The site on this ribosomal-protein-alanine acetyltransferase posed a mixed chemical problem: its helices presented aromatic and aliphatic side chains among many lysines and arginines. A binder had to cover the nonpolar surface while accommodating the positive charges around it.

Target sequence: MIKIIRRPLKESEVKSLIKDIRLYPDLVYVKESRFRKYNNAFIVEQNGEFVGLCGIYEMKDWVKLGPLVFLKKFHGKGYGKILLNKIVDDYSDKNIFITSSNIAVQKIISKLTFKEVSSYYNLPFSIILFLIKQLYEHIHLKMITEYFRKKFSMKRNVRKYYIKIRGG

Starting binder, an 88-residue minibinder with three helices: SLIERLEAQMEKLADEDEAASDEVEEAQAAGDGISEEEMEEYRAERAERARRLLPLLFRYTLANGGSPGEFVASLAEFLVVAALEKSQ

A model of the two together, with the target as the first chain:
């Protein structure tokens, strides 16, 4: 039975995610302590087993989705589609922003009536303002070094940016 | 190899930064708090580590066959991606 709930990550779940995160070219490094404090996510469980999550950031008129992360053994099994459908339904009264360089995730987003924005500097003003505010608070050096290592040691797809305007 | 040595130097700075961040978080969680002076010192040390990291990232880009332009683009890409991931 697939269960989607809002709850904090458990310590064992954080350790499982951190173990894999260095291996995924599409994910930015996140400190273990930050995952332990993260309490604003949709969690997917299969028969009581942790499958993955999607992070949520709520603003006045917008919600930003991400990261969308699943344990490797659950990749390719449709959990991303199920989770994104649930979240889009739950936030039908908000504008939604999501970004991904993962082709499978991009295909799911396209089927959910999102519109692609041509580049990050064409994003809605409230999202741009949010990005500017985040630059000063929590960037740390391991995020940078892991980004460069992944860029030059792994293949990454083009990152795409998507919005869905409420009512449309 | 040069790439491996650069990765080791980059990782050393990153690990030092993470350790310093962990110490600040532990002090805040323990209820003792951290003084503004200690926080300013932490920020200054982080800034110094960042200044030392920048040339390593440049050399790493070149060692991997990248150009100076690709280095600048990679920094710009990182800032956008990091800001988006930080939103959690």
């Amino acid at each position: 039975m697939i269960k989607i709930i809002r709850r904090p990550l458990k310590e064992s779940e954080v350790k499982s995610l951190i173990k894999d995160i260095r291996l995924y070219p599409d994910l930015v490094y996140v400190k273990e302590s930050r995952f332990r404090k993260y309490n604003n996510a949709f969690i997917v469980e299969q028969n009581g087993e942790f499958v993955g999550l999607c992070g949520i950031y709520e603003m006045k008129d917008w919600v930003k989705l991400g990261p969308l992360v699943f344990l490797k053994k659950f990749h390719g099994k449709g959990y991303g589609k199920i989770l994104l459908n649930k979240i889009v339904d739950d936030y039908s009264d908000k504008n939604i922003f999501i970004t991904s360089s993962n082709i499978a995730v991009q295909k799911i987003i396209s089927k959910l009536t999102f519109k692609e924005v041509s580049s990050y500097y064409n994003l809605p003003f409230s999202i741009i303002l949010f990005l500017i505010k985040q630059l000063y608070e929590h960037i740390h050096l391991k995020m940078i070094t892991e980004y460069f290592r992944k860029k030059f040691s792994m293949k990454r797809n083009v990152r795409k940016y998507y919005i869905k305007i409420r009512g449309g | 190899s040069l790439i491996e040595r650069l990765e080791a130097q980059m990782e050393k700075l990153a690990d030092e930064d993470e350790a310093a961040s962990d110490e600040v978080e532990e002090a805040q969680a323990a209820g003792d708090g951290i003084s503004e002076e200690e926080m300013e010192e932490y920020r200054a040390e982080r800034a110094e580590r960042a200044r030392r990291l920048l040339p390593l990232l440049f050399r790493y880009t070149l060692a991997n066959g990248g150009s100076p332009g690709e280095f600048v683009a990679s920094l710009a890409e990182f800032l956008v991606v990091a800001a988006l991931e930080k939103s959690q």

All structures and binding outcomes described here were computed, and none was measured. Each design was compared with its parent, the best design up to that point.

The first change, M10L, replaced a methionine in binder helix 1 that rested against target Thr145. Predicted binding was essentially unchanged, and the starting design remained the parent. Leucine made the same contact, suggesting that either nonpolar side chain could cover this spot.

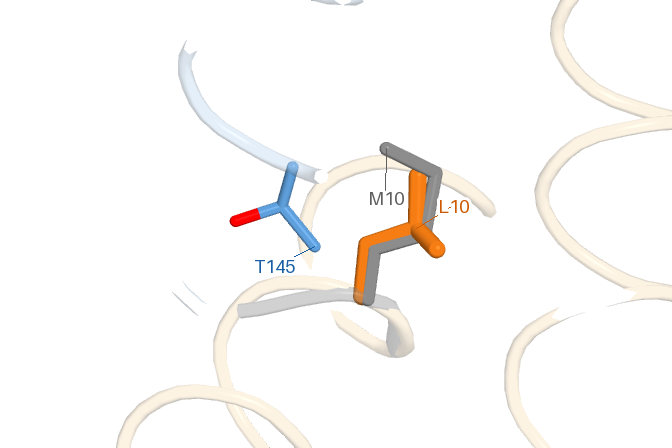
M10L beside target Thr145, with the old binder overlaid on the new pose, the old side chain in gray, the new one in orange and target residues in blue. The close-ups each come from a single predicted structure, whose polar contacts are dashed; the text follows the consensus of the predictions, so the two can differ.

K86N altered the binder's C-terminal loop, where lysine had hydrogen-bonded to target His138 and lain against Arg34, accepting a backbone hydrogen bond but placing like charges close together. The design was predicted to bind far better and became the parent. Asn86 only grazed target Gln134, while binder Glu85 gained a salt bridge to target Arg159. Because asparagine contributed so little contact itself, the benefit probably came from relieving charge repulsion and letting the tail settle differently.

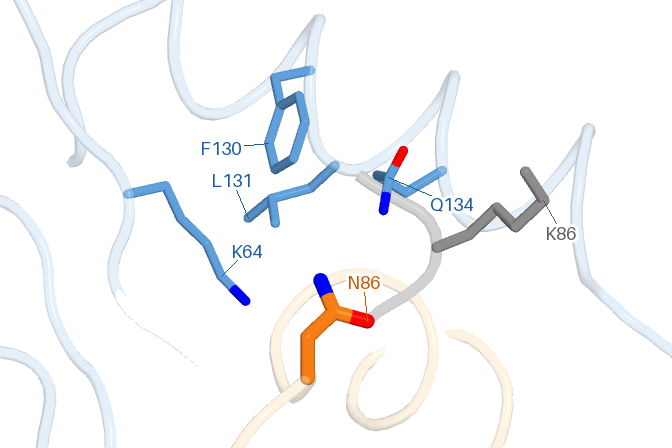
K86N with target Lys64, Phe130, Leu131 and Gln134, the old binder overlaid on the new pose.

In helix 1, D17P replaced an aspartate that lay against target Leu141 and hydrogen-bonded to its backbone. This design underperformed in silico and was discarded. Proline kept no stable contact with the target, and binder Glu18 lost its salt bridge to target Lys142, although other helix 1 residues found new partners. Loss of the backbone bond and proline's tendency to distort a helix may both have contributed.

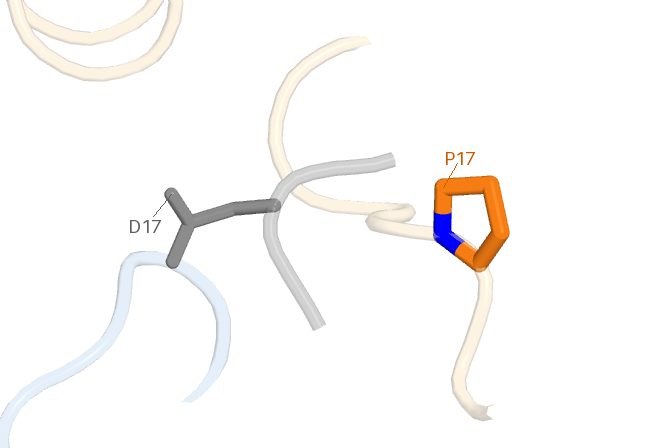
D17P, with the old binder overlaid on the new pose and no target residue near enough to draw.

E77D shortened an acidic side chain in helix 3 that had packed against and hydrogen-bonded to target Tyr147 and formed salt bridges with Lys151 and Arg156. Predicted binding was stronger, and the change was carried forward. Aspartate retained the Tyr147 and Arg156 interactions but released Lys151. In the tail, binder Glu85 exchanged target Arg159 for Arg34 and gained hydrogen bonds to Tyr57 and Lys64. The gain may have reflected this rearrangement, or the smaller cost of immobilizing a shorter side chain.

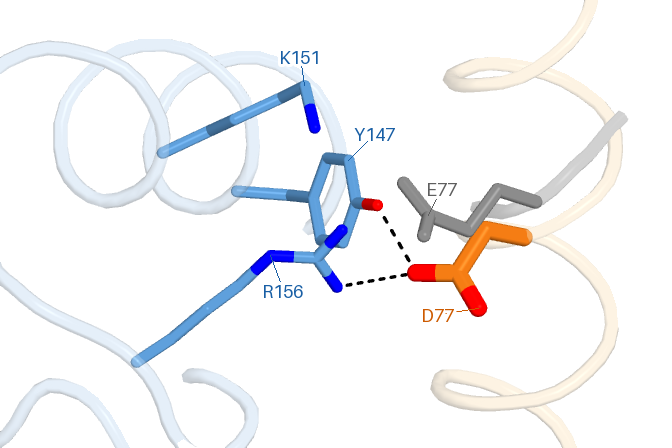
E77D with target Tyr147, Lys151 and Arg156.

Y60F removed the hydroxyl from a helix 2 tyrosine seated against target Phe148, Arg149 and Phe152. The design ranked level with the parent and was not kept. Phenylalanine touched the same residues, implying that the ring supplied the packing and the hydroxyl was dispensable.

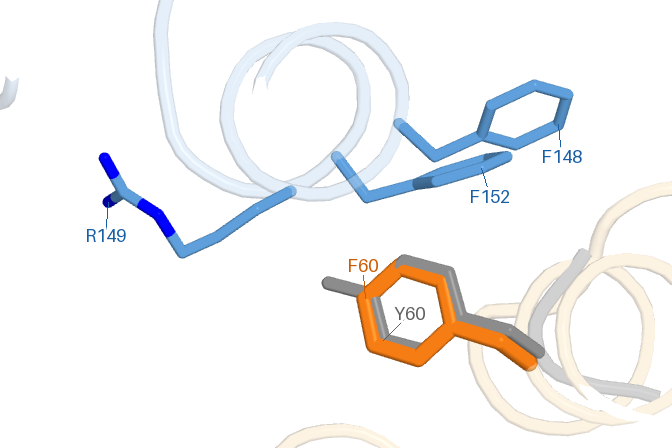
Y60F with target Phe148, Arg149 and Phe152.

E7R reversed the charge of a helix 1 residue that had only brushed target Arg149. Binding was predicted to be about the same, so the parent stood. The new arginine packed against Arg149 with no evident penalty, perhaps because charges at this edge of the interface could remain solvated.

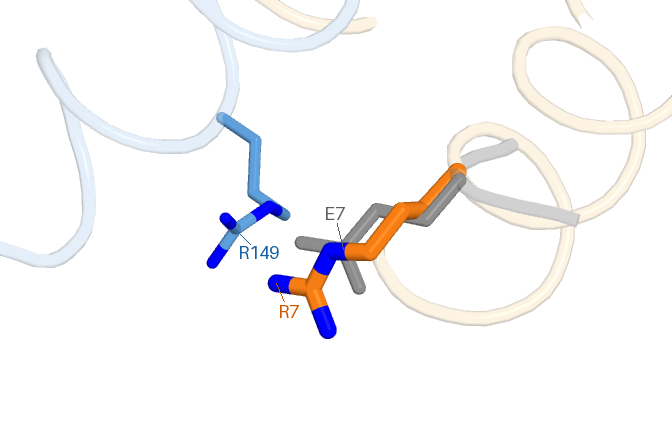
E7R beside target Arg149.

Further along helix 1, S21P replaced a serine hydrogen-bonded to target Lys31. The design performed comparably in silico and was not adopted. Proline made no lasting target contact, and binder Glu25 lost its bonds to target Lys31 and Ser33. These polar interactions apparently counted for little, and proline was better tolerated here than at position 17.

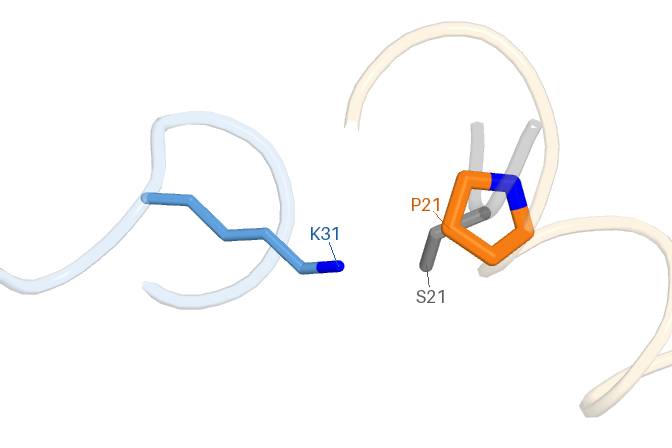
S21P beside target Lys31.

N64H introduced an imidazole ring in helix 2, where asparagine had leaned on target Phe152. The ranking held steady, and the parent was retained. Histidine also met Phe152, and the ring seemed to offer no advantage over the amide. Elsewhere, binder Glu11 paired with target Lys142 but also approached the like-charged Glu146.

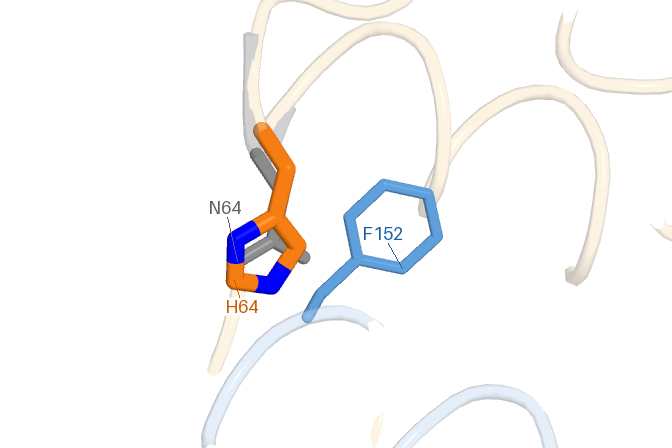
N64H beside target Phe152.

M10F returned to the binder methionine lying on target Thr145. Predicted binding again matched that of the parent, which stayed in place. Phenylalanine reached only the same threonine. With methionine, leucine and phenylalanine all tolerated, this position appeared indifferent to the shape of its nonpolar side chain.

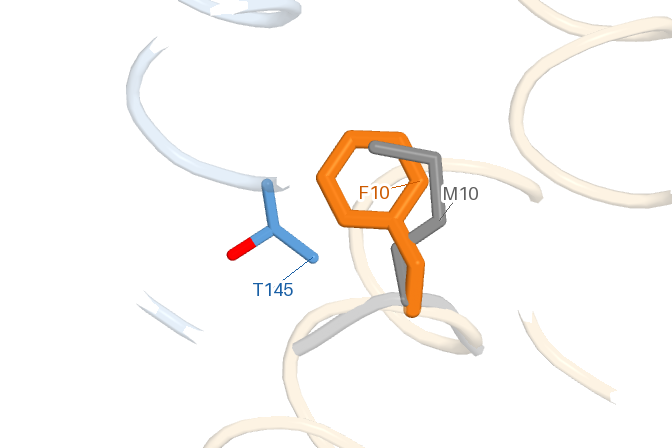
M10F beside target Thr145.

E18W placed a large aromatic residue in helix 1, where glutamate had formed a salt bridge with target Lys142. The design ranked worse and was dropped. Tryptophan spread across target Tyr29, Lys31, His140 and Lys142 and made a backbone hydrogen bond with Lys31. However, the original salt bridge disappeared, as did those from binder Glu11 to target Arg22 and from binder Glu25 to target Lys31. Broader packing apparently could not compensate for lost charge pairing on this basic surface.

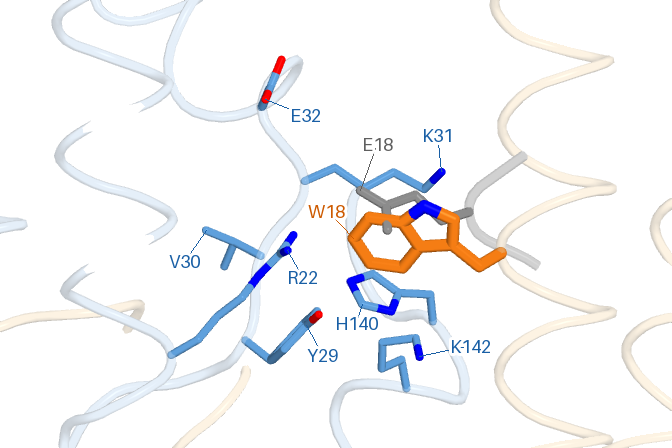
E18W with target residues including Tyr29, Lys31, His140 and Lys142.

Near the end of helix 3, A83S added a hydroxyl to an alanine that had contacted target Leu131 and Leu135. This design outperformed the parent in silico and replaced it. Serine gave up Leu135 but kept Leu131, hydrogen-bonded to Tyr120 and made a backbone hydrogen bond with Gln134. Binder Leu84 also came to rest on target Tyr120, and binder Glu70 paired with target Lys151. A small hydroxyl probably suited the position because it could reach a polar partner without crowding the surrounding nonpolar groups.

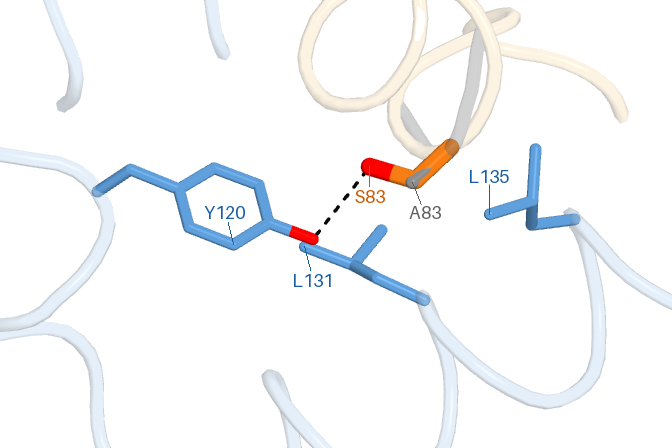
A83S with target Tyr120, Leu131 and Leu135.

E85Q neutralized a glutamate in the binder's tail that had formed a salt bridge with target Arg34 and lain against Gln134 and Met143. No appreciable difference in binding was predicted, and glutamate was kept. Glutamine lost the packing contacts but hydrogen-bonded to Arg34, suggesting that a neutral polar partner was sufficient for this arginine.

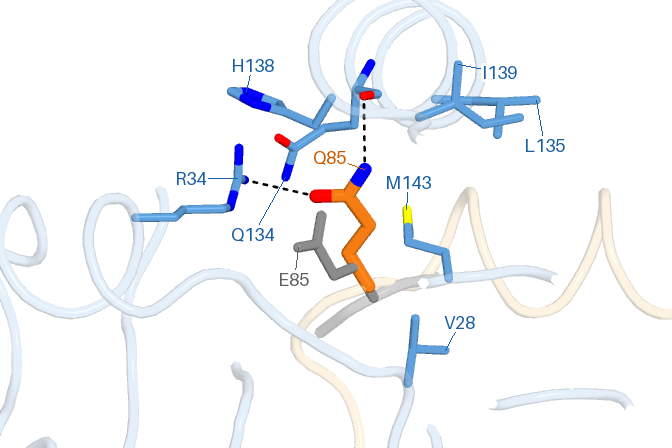
E85Q with target residues including Arg34, Gln134 and Met143.

A50V enlarged a helix 2 alanine that was in marginal contact with target Leu141. It ranked alongside the parent and was not carried forward. Valine likewise only skimmed Leu141, so the extra methyl groups probably buried little additional target surface.

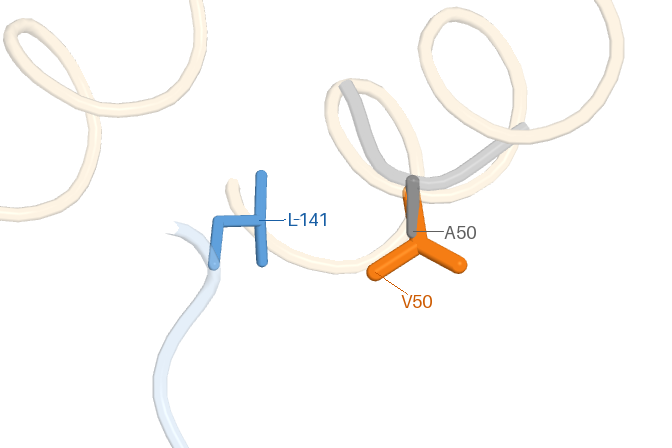
A50V near target Leu141.

F78Y added a hydroxyl to the helix 3 phenylalanine nestled among target Ile139, Met143, Ile144 and Tyr147. Predicted binding was weaker, and the parent was retained. Tyrosine contacted the same residues without gaining a hydrogen bond to the target, while binder Glu70 lost contact with target Lys151. The likely cost was placing an unpaired polar group in a largely hydrophobic pocket.

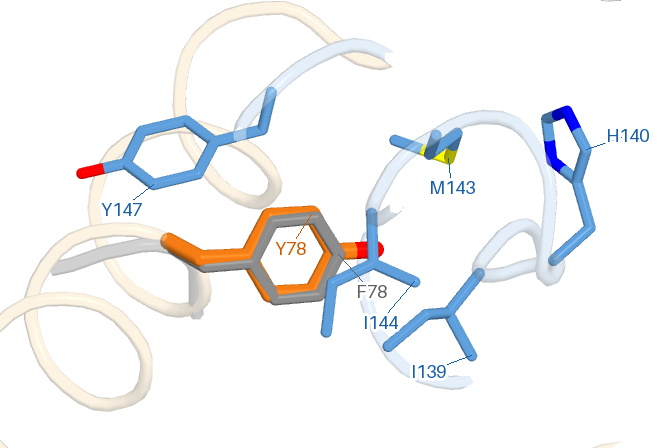
F78Y with target Ile139, His140, Met143, Ile144 and Tyr147.

L13Y replaced a helix 1 leucine that scarcely reached target Leu141. The design neither outperformed nor underperformed the parent in silico and was set aside. Tyrosine made similarly slight contact, probably because this position lay too far from the target for a larger side chain to help.

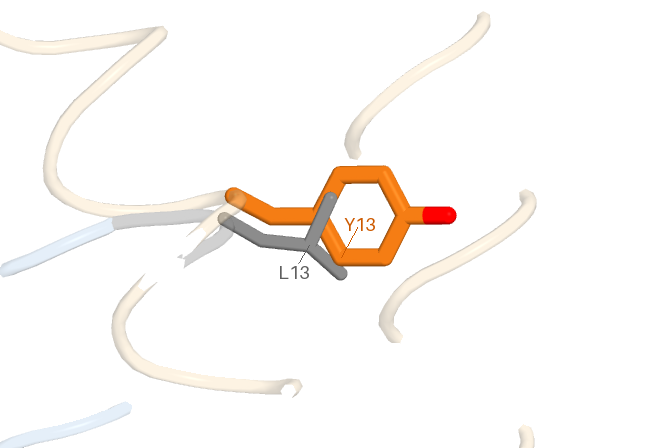
L13Y, with no target residue near enough to draw.

The best design overall carried K86N/E77D/A83S. It was predicted to bind far better than the starting design, and its interface was modelled with confidence.

Final binder: SLIERLEAQMEKLADEDEAASDEVEEAQAAGDGISEEEMEEYRAERAERARRLLPLLFRYTLANGGSPGEFVASLADFLVVASLENSQ

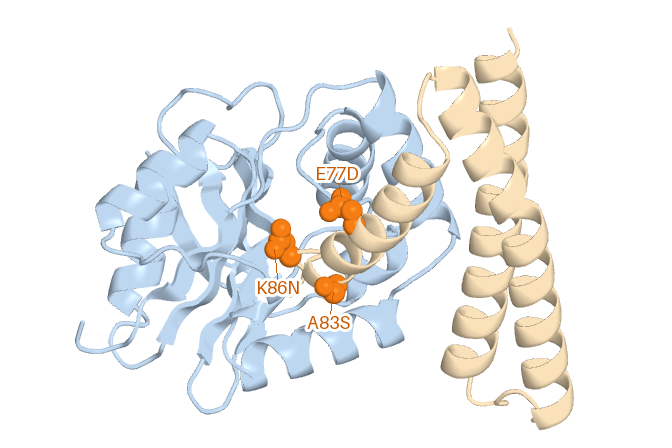
The final complex, with the target in pale blue, the binder in pale orange and the side chains that differ from the start as orange spheres.

Taken together, the predictions favored a nonpolar core bordered by acidic or neutral polar residues. Binder Phe78 filled the pocket formed by target Ile139, Met143, Ile144 and Tyr147, where phenylalanine was preferred to tyrosine. Binder Leu57, Tyr60, Phe71 and Leu75 covered target Phe148, and binder Leu84 lay against target Phe97, Thr99, Tyr120 and Leu131. Of these, only position 60 was varied, and it accepted either aromatic ring tested.

Around this core, the predictions favored short polar side chains in and just beyond helix 3: aspartate at binder position 77 facing target Tyr147, serine at 83 facing target Tyr120, and neutral asparagine at 86. In helix 1, they favored keeping Asp17 against the backbone of target Leu141 and Glu18 paired with target Lys142. They argued against lysine at 86 beside target Arg34, proline at 17, tryptophan at 18 and a hydroxyl on the ring at 78. Added bulk at binder positions 10, 13, 50 and 64 brought no predicted benefit.